Redesigning a minibinder against a Pantoea DUF4942 protein

The target was a DUF4942 domain-containing protein from the bacterium Pantoea, and the sequence used may represent a single domain of it.

Target sequence: MFNIVTSNTLLCFLYLNQRKAEVFERGIINVFKGLSWNYKSNSPCKFGEKVIVDGLVQYDRWGFHFRHGRRREQLSDLDRMLNLLDGKPVPENRNDLAVRLDAHISRQHASVFEDTYVEIRYFQKGTGHIIFKRPDLVEEMNDIIARHYPGALPTKQ

The binding site lay across several beta strands and their neighbouring loops. A 70-residue minibinder faced it with its first two helices.

Starting binder: SNYSYEELIEDLMIEGDLAQEKLGTSDPEAVAEYLLPDFRDLGVEITLEEFIEAVKVALKRLEEKKKANQ

Predicted complex (target, then binder):
Amino acid sequence: MFNIVTSNTLLCFLYLNQRKAEVFERGIINVFKGLSWNYKSNSPCKFGEKVIVDGLVQYDRWGFHFRHGRRREQLSDLDRMLNLLDGKPVPENRNDLAVRLDAHISRQHASVFEDTYVEIRYFQKGTGHIIFKRPDLVEEMNDIIARHYPGALPTKQ
Amino acid sequence: SNYSYEELIEDLMIEGDLAQEKLGTSDPEAVAEYLLPDFRDLGVEITLEEFIEAVKVALKRLEEKKKANQ
Repeated sequence: MFNIVTSNTLLCFLYLNQRKAEVFERGIINVFKGLSWNYKSNSPCKFGEKVIVDGLVQYDRWGFHFRHGRRREQLSDLDRMLNLLDGKPVPENRNDLAVRLDAHISRQHASVFEDTYVEIRYFQKGTGHIIFKRPDLVEEMNDIIARHYPGALPTKQ
Repeated sequence: SNYSYEELIEDLMIEGDLAQEKLGTSDPEAVAEYLLPDFRDLGVEITLEEFIEAVKVALKRLEEKKKANQ
């Protein structure tokens, strides 16, 4: 007969590992919904090689500005997910993608930003193009999305 | 510039579609005038005349892509 302490310890370990996987996968789904799902130019069921977002930047007589709001959190979450998929440490908040993009925009460089995982181009009307540089990581994200939405695979409408 | 011609056309297909909706017109010259400052900010060295021609190519490809998806 199993010792109740031993059985509870094993079940707790298995539960915590399952919860970590569920939290990670929910993170991928939330990033997908925030960045890709609700924009007509993007696929409704997966990340493409390029993701189009609105409301990324503002443009005025002083140049481009990174908009405050949900796009900053979405990019921070994307950066965290890409690093974890690549077997890398989670970026510190003060040095994540959103902070690095903000620094680039604030310096009024050319309206293209590039790092290890993405290239981001931004336009005066507020649009951003997020271009993934690692198709293997995009495939991993899309595998997670497909498991969450098995009936949402591409169909003609 | 870091833009290849094909990359420019692909981005013009995306931004041209959005520009047509915002402007309420399919006129390539109007779309080109609207978008040219953005592409110059991206580092594309191009005249307005050259840019209008690129926009025409992109909008034609966009229309063909939409027909293929019907």

All complex structures here were predicted, and the effect of each mutation on binding was computed from those models rather than measured.

In the binder's first helix, Asp11 formed salt bridges with target Lys50 and Arg121, while Ile14 rested against target Lys50, Ile52 and His129. Binder Glu15 reached target Phe123, Lys125 and His129, and binder Glu21 paired with target Lys40. From the second helix, Asp38, Phe39 and Leu42 gathered around target Phe123. Each trial mutated the working design, meaning the best binder so far, and was compared with it.

1. Mutating glutamate 15 to histidine and glutamate 21 to tyrosine gave a poorer predicted binder. Glu15 had formed a salt bridge with target Lys125 and a hydrogen bond with target His129, while Glu21 had paired with target Lys40. The variant could not be placed reliably. Removing two acids that faced lysines was a plausible cause, though their effects could not be separated.

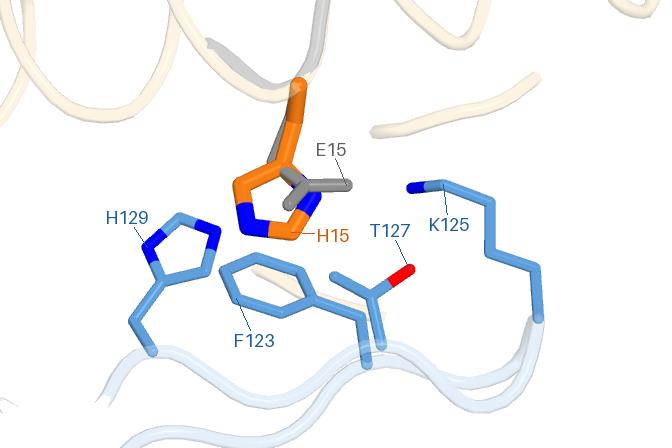
Binder glutamate 15 (gray) to histidine (orange), with target Phe123, Lys125, Thr127 and His129 in blue. Here and below, any dashes link polar atoms that lie close in one sampled model; the discussion ignores those that don't recur across predictions.

2. Methionine 13 to glutamate and aspartate 41 to asparagine made a better predicted binder, which became the working design. Position 13 had no consistent target contact before or after. Asn41 kept the backbone-to-backbone hydrogen bond with target Ser111 and added further backbone hydrogen bonding there, while binder Glu15 settled against target Thr127. Position 41 seemed the likelier contributor, but neither mutation was tested alone.

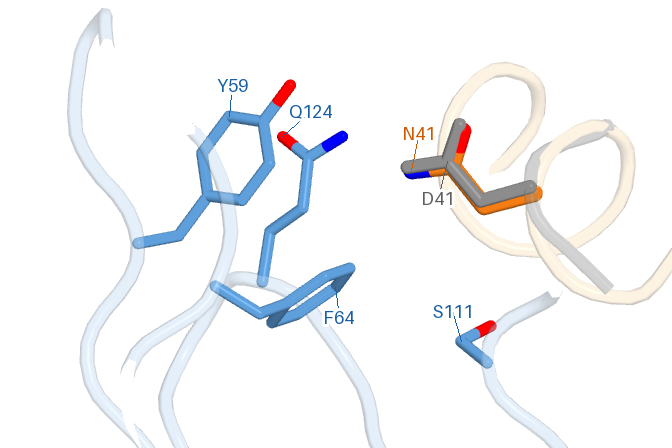
Binder aspartate 41 to asparagine, with target Tyr59, Phe64, Ser111 and Gln124.

3. Aspartate 38 to lysine, on its own, produced a far poorer predicted binder. Asp38 had lain against target Phe123 and Gln124 and hydrogen-bonded to the Gln124 backbone. With lysine, no dependable binding arrangement emerged. A short carboxylate can accept a hydrogen bond from a backbone amide, whereas lysine is long, positive and unable to do so, which probably explained the loss.

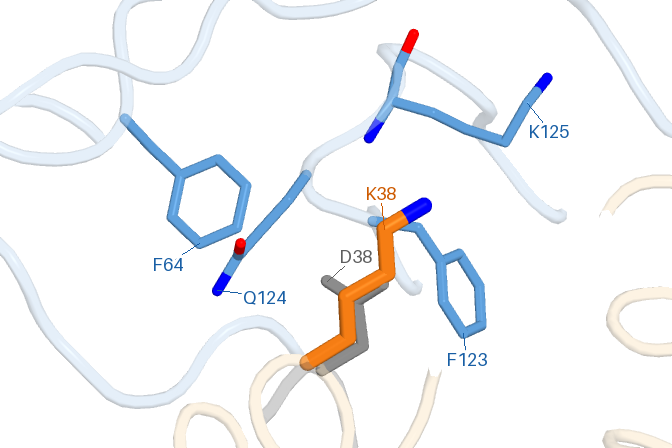
Binder aspartate 38 to lysine, with target Phe64, Phe123, Gln124 and Lys125.

4. With glutamate 7 to tryptophan and leucine 42 to phenylalanine, the design was a much poorer predicted binder. Glu7 had formed a salt bridge with target Arg121, and Leu42 had nestled among target Ser111, Val112, Arg121 and Phe123. The variant's position was uncertain. A rigid ring may have fitted badly in leucine's space, although the bulky tryptophan could also have been responsible.

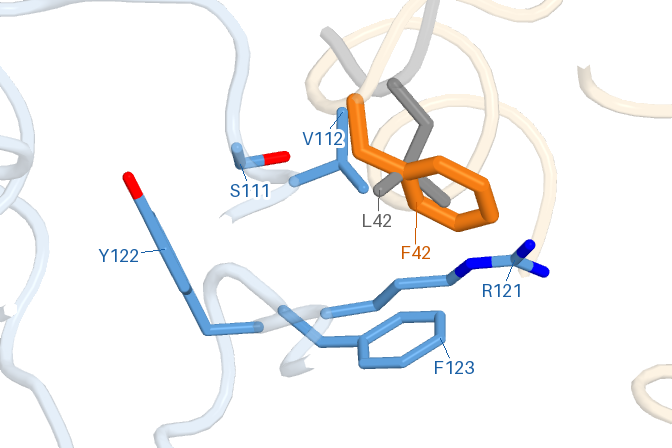
Binder leucine 42 to phenylalanine, with target Ser111, Val112, Arg121 and Phe123.

5. Isoleucine 14 to lysine, paired with leucine 18 to isoleucine, yielded a far poorer predicted binder. Ile14 had touched target Lys50, Ile52 and His129, and Leu18 had leaned on target Tyr39 and Lys125. The new contacts could not be established. Placing a positive charge between a hydrophobic residue and another lysine was probably costly, and isoleucine at 18 may also have suited the helix less well.

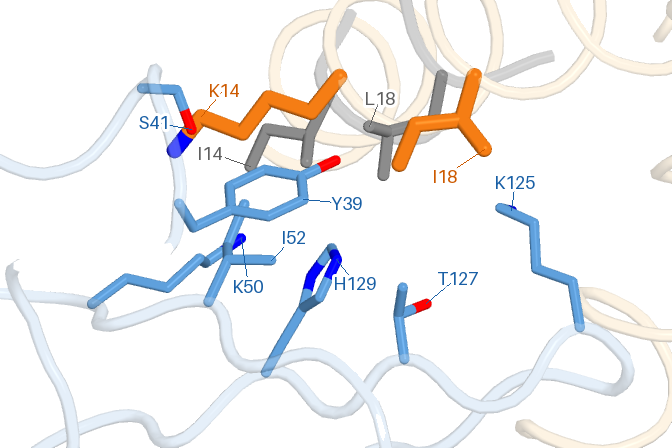
Binder isoleucine 14 to lysine and leucine 18 to isoleucine, with target Tyr39, Lys50, Ile52, Lys125 and His129.

6. Changing isoleucine 14 to tyrosine and leucine 42 to phenylalanine resulted in a much poorer predicted binder. The original side chains had supplied hydrophobic contact from both helices, one at target Ile52 and the other at target Val112 and Phe123. With two aromatic replacements, the model found no convincing fit, suggesting that at least one site had trouble accommodating a ring.

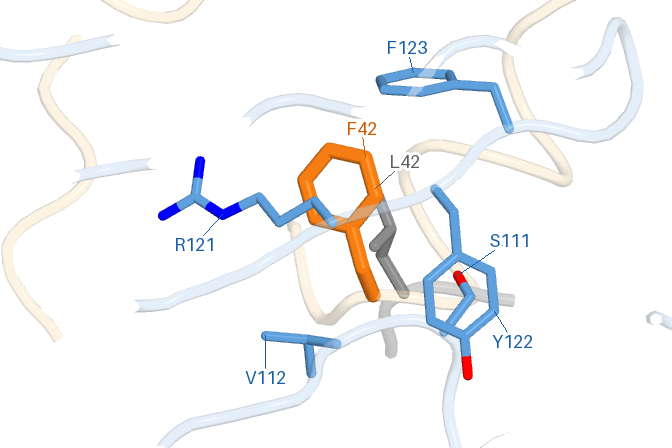
Binder leucine 42 to phenylalanine, beside target Val112, Arg121, Tyr122 and Phe123.

7. Isoleucine 14 to valine and glutamate 15 to aspartate made a far poorer predicted binder. Both original residues had contacted target His129, with Glu15 supplying a hydrogen bond. Each mutation removed just one carbon, yet the complex could no longer be modelled with confidence. Aspartate preserved the charge, so reach may have mattered at position 15, with the caveat that its neighbour shrank too.

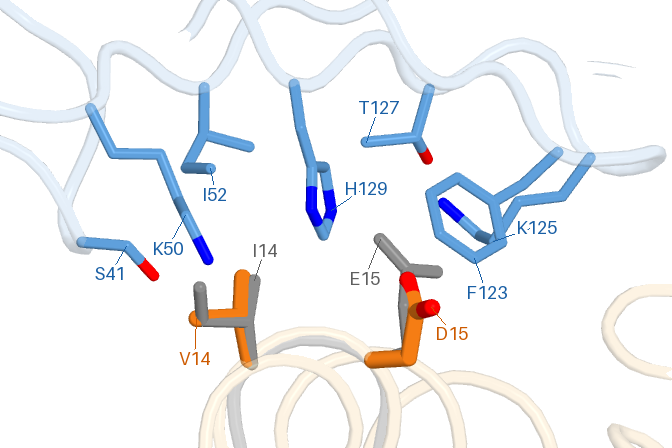
Binder isoleucine 14 to valine and glutamate 15 to aspartate, with target Ile52, Phe123, Thr127 and His129.

8. The single mutation leucine 18 to glycine gave a better predicted binder and was carried forward. Leucine had rested on target Tyr39 and Lys125, whereas glycine only grazed that lysine. Meanwhile, binder Glu15 exchanged simple packing against target Thr127 for a hydrogen bond. Glycine usually destabilizes helices, but removing bulk here may have let the nearby glutamate sit more favorably.

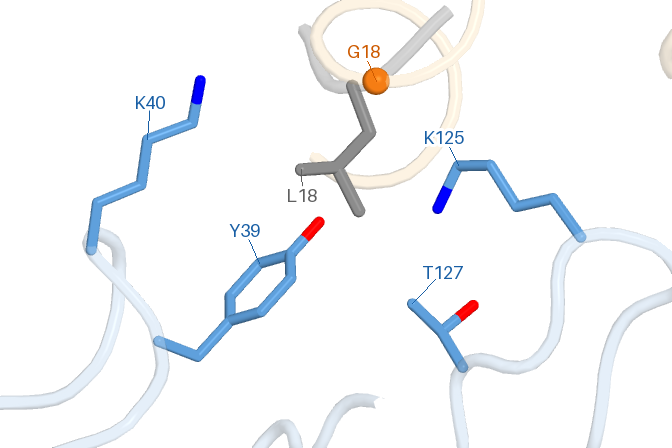
Binder leucine 18 to glycine, with target Tyr39, Lys40, Lys125 and Thr127.

9. After isoleucine 14 to tyrosine and asparagine 41 to tyrosine, the variant was a far poorer predicted binder. Tyr14 retained contact with target Ile52 and His129 and added target Tyr39 and Ser41. Binder Tyr41 kept the backbone link to target Ser111, met target Tyr59 and Phe64, and hydrogen-bonded to that tyrosine. These added contacts did not explain the result, a reminder that touching more of the target need not improve a design.

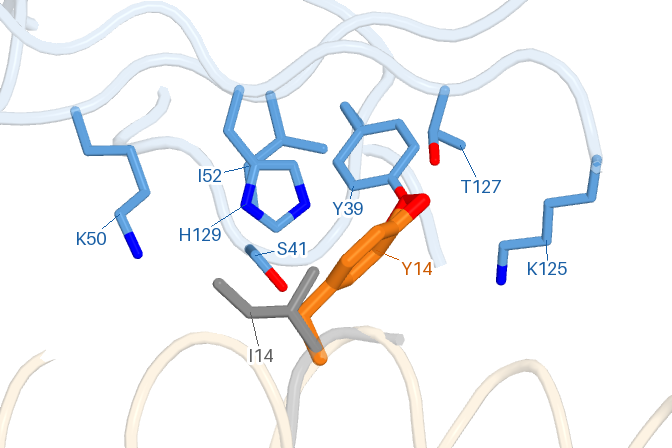
Binder isoleucine 14 to tyrosine, with target Tyr39, Ser41, Ile52 and His129.

10. Combining isoleucine 14 to valine with proline 37 to asparagine produced a poorer predicted binder. Valine still touched target Ile52 and His129, and position 37 only brushed target Gln124 in either form. Binder Glu7 gained a salt bridge to target Arg121 and binder Asp11 a hydrogen bond to target His129, while binder Tyr3 lost its hydrogen bond to that arginine. This mixed exchange offered no clear cause.

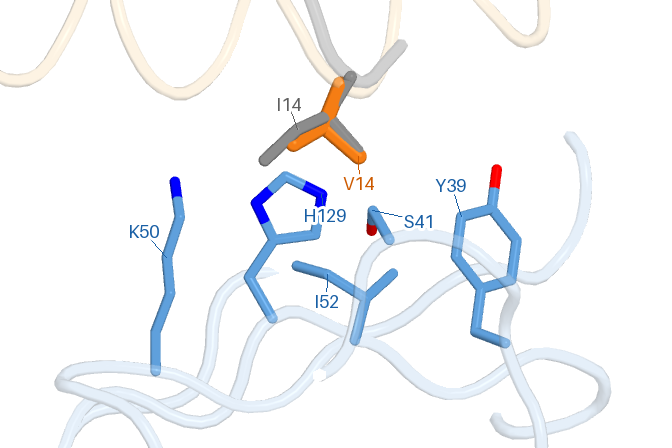
Binder isoleucine 14 to valine, with target Tyr39, Lys50, Ile52 and His129.

11. Asparagine 2 to threonine and glutamate 15 to valine left a much poorer predicted binder, with no trustworthy placement on the target. Asn2 had made no lasting contact, but Glu15 had paired with target Lys125 and hydrogen-bonded to target Thr127 and His129. Valine's side chain can do neither, making position 15 the stronger suspect.

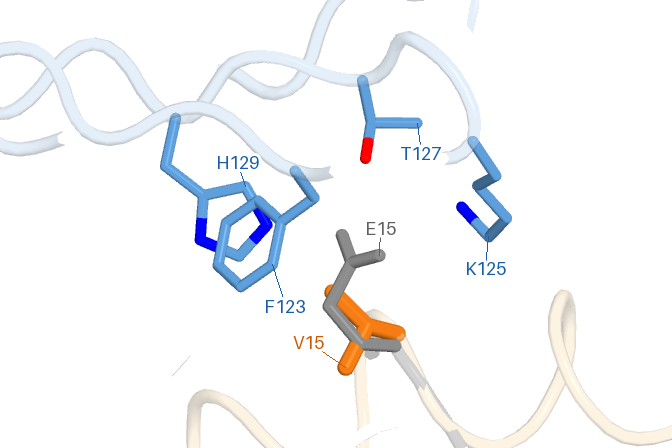
Binder glutamate 15 to valine, with target Phe123, Lys125, Thr127 and His129.

12. Tyrosine 3 to phenylalanine was enough to make a poorer predicted binder. In this binder loop, the ring still lay against target Arg121, but the hydrogen bond to it disappeared along with the hydroxyl. Binder Asp11 gained a hydrogen bond to target His129, apparently without compensating. The hydroxyl therefore seemed useful in this working design.

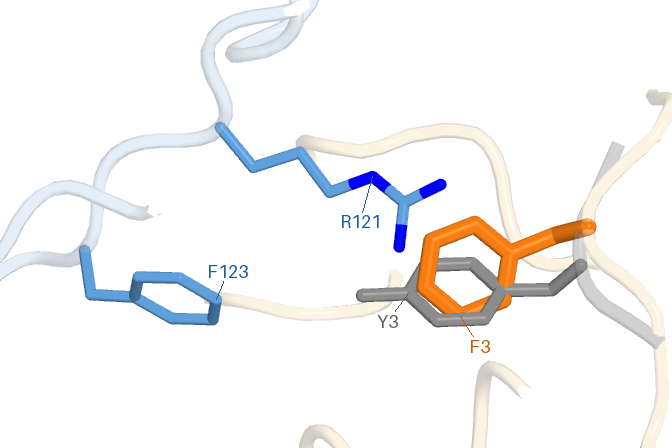
Binder tyrosine 3 to phenylalanine, with target Arg121 and Phe123.

13. Lysine 22 to glutamate and phenylalanine 51 to leucine yielded a better predicted binder, and both were kept. Lys22 had skimmed target Lys125, while Glu22 made no consistent contact, nor did either residue at 51 in the third helix. Elsewhere, binder Glu7 and Glu10 gained salt bridges to target Arg121 and Lys50 respectively, and binder Asp11 hydrogen-bonded to target His129. Binder Tyr3 lost its hydrogen bond, and binder Leu42 its contact with target Val112. Reduced charge repulsion or altered helix packing could have accounted for the gain.

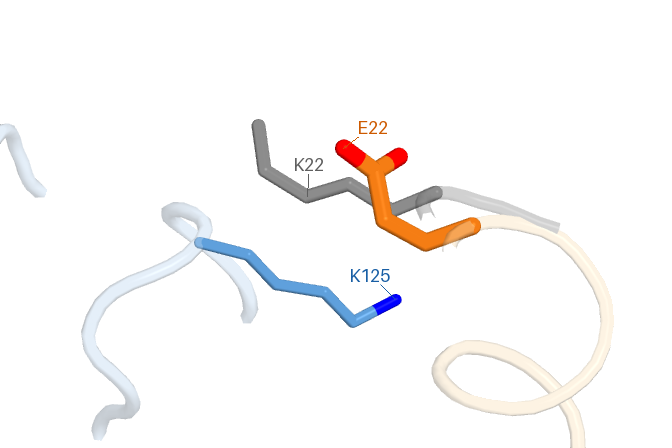
Binder lysine 22 to glutamate, with target Lys125.

14. Mutating glutamate 7 to tyrosine and glutamate 15 to lysine gave a far poorer predicted binder. Glu7 had paired with target Arg121, and Glu15 had hydrogen-bonded to target Thr127 and His129. The variant had no well-defined docking position. Removing one negative charge and reversing another probably suited this lysine- and arginine-bearing surface badly.

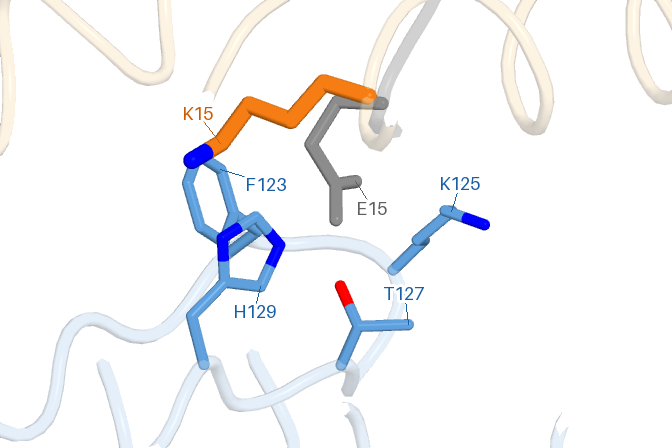
Binder glutamate 15 to lysine, with target Phe123, Lys125, Thr127 and His129.

15. The variant carrying leucine 35 to asparagine and lysine 66 to arginine was a much poorer predicted binder. Position 35 had no regular target contact in either form. Lys66 had none either, but Arg66 approached the similarly charged target Lys40. Although binder Leu42 regained contact with target Val112, that repulsion may have hurt, as may replacing a helix-friendly hydrophobic residue with asparagine.

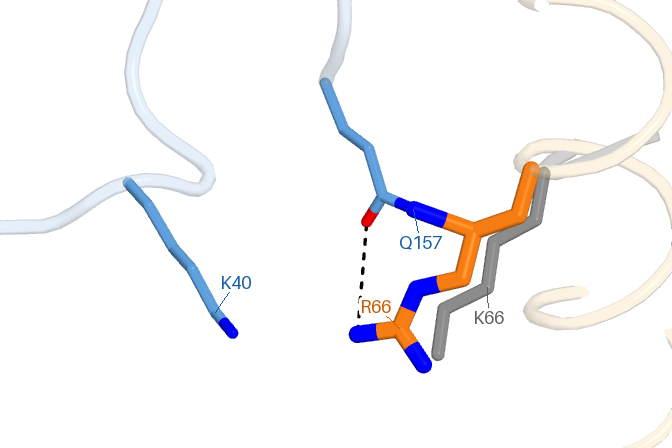
Binder lysine 66 to arginine, with target Lys40 and Gln157.

16. Isoleucine 14 to valine with asparagine 41 to leucine made a better predicted binder and became the working design. Val14 added target Tyr39 to its contacts with Ile52 and His129. Leu41 preserved the backbone bonds to target Ser111 and extended its packing from target Phe64 to Tyr59 and Gln124, while binder Glu7 and Glu10 lost their salt bridges. Since Val14 had also appeared in poorer variants, leucine's fit against the aromatic patch was the more plausible benefit, though it was not isolated.

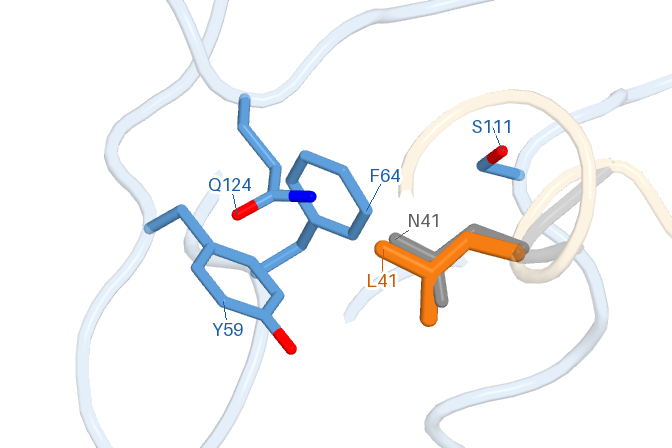
Binder asparagine 41 to leucine, with target Tyr59, Phe64, Ser111 and Gln124.

17. Glutamate 15 to asparagine and leucine 41 to proline produced a far poorer predicted binder, whose placement was unreliable. Asparagine, shorter and neutral, may have failed to reproduce glutamate's bonds to target Thr127 and His129. Proline tends to distort helices and could have disturbed the backbone link to target Ser111. Either might have been sufficient.

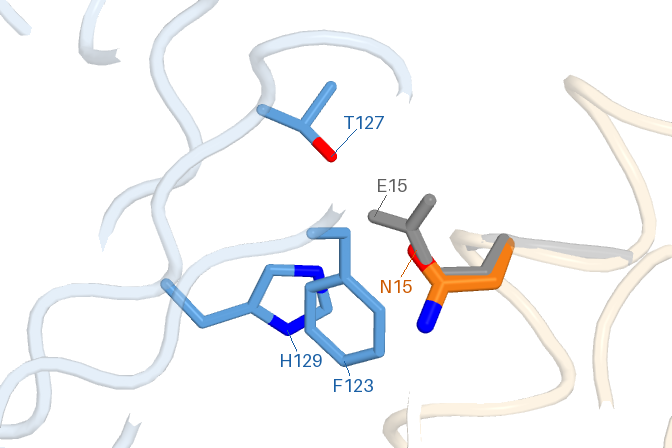
Binder glutamate 15 to asparagine, with target Phe123, Thr127 and His129.

18. With aspartate 17 to glutamate and leucine 41 to glycine, the design became a poorer predicted binder. Glu17 kept the salt bridge to target Lys40 and added packing against it. Gly41 retained the backbone bonds to target Ser111 but gave up target Tyr59, Phe64 and Gln124. Binder Glu7 regained its bridge to target Arg121, and binder Asp11 lost contact with target Phe123. The missing leucine side chain was the likeliest cost.

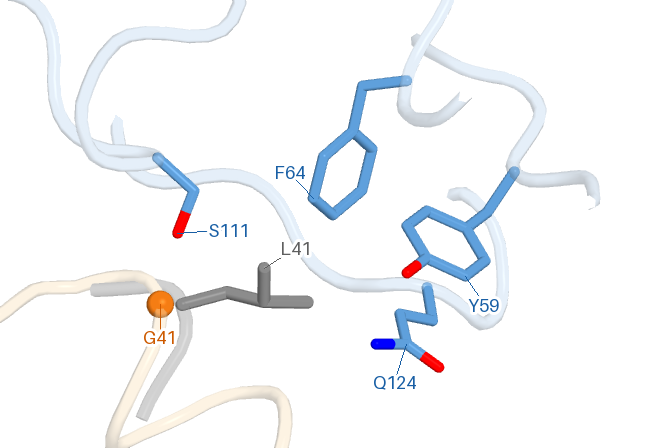
Binder leucine 41 to glycine, with target Tyr59, Phe64, Ser111 and Gln124.

The best design overall came from trial 16. It was a far better predicted binder than the start, with a confidently modelled interface. It carried methionine 13 to glutamate, isoleucine 14 to valine, leucine 18 to glycine, lysine 22 to glutamate, aspartate 41 to leucine (by way of asparagine) and phenylalanine 51 to leucine.

Final binder: SNYSYEELIEDLEVEGDGAQEELGTSDPEAVAEYLLPDFRLLGVEITLEELIEAVKVALKRLEEKKKANQ

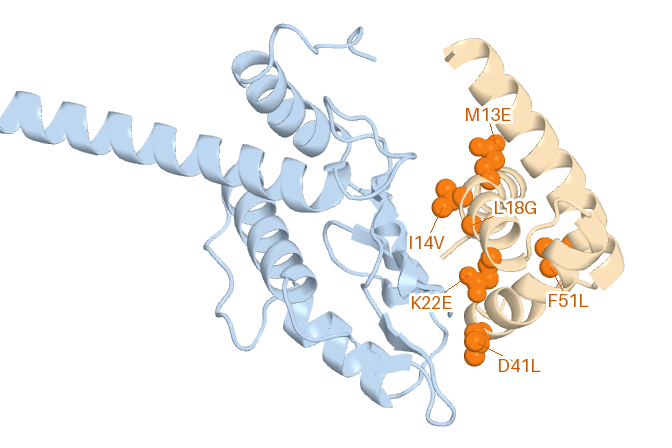
The final complex, with the target in pale blue, the binder in pale orange and side chains that differ from the start as orange spheres.

For this target, the predictions favored an acidic first helix. Binder Asp11 paired with target Lys50 and Arg121, binder Asp17 and Glu21 with target Lys40, and binder Glu15 hydrogen-bonded to target Thr127 and His129. Every replacement of Glu15 fared worse, though always alongside another mutation. Nearby, the models favored isoleucine or valine at binder position 14, glycine over leucine at 18, and tyrosine over phenylalanine at 3.

On the second helix, they favored Asp38 against the backbone of target Gln124, with hydrophobic binder Phe39 and Leu42 around target Phe123. The best design's Leu41 combined backbone bonding to target Ser111 with packing on target Tyr59 and Phe64. The clearest thing to avoid was lysine at binder position 38. Paired mutations also argued, less directly, against lysine at 14 or 15, aromatic rings at 14 or 42, and proline or glycine at 41.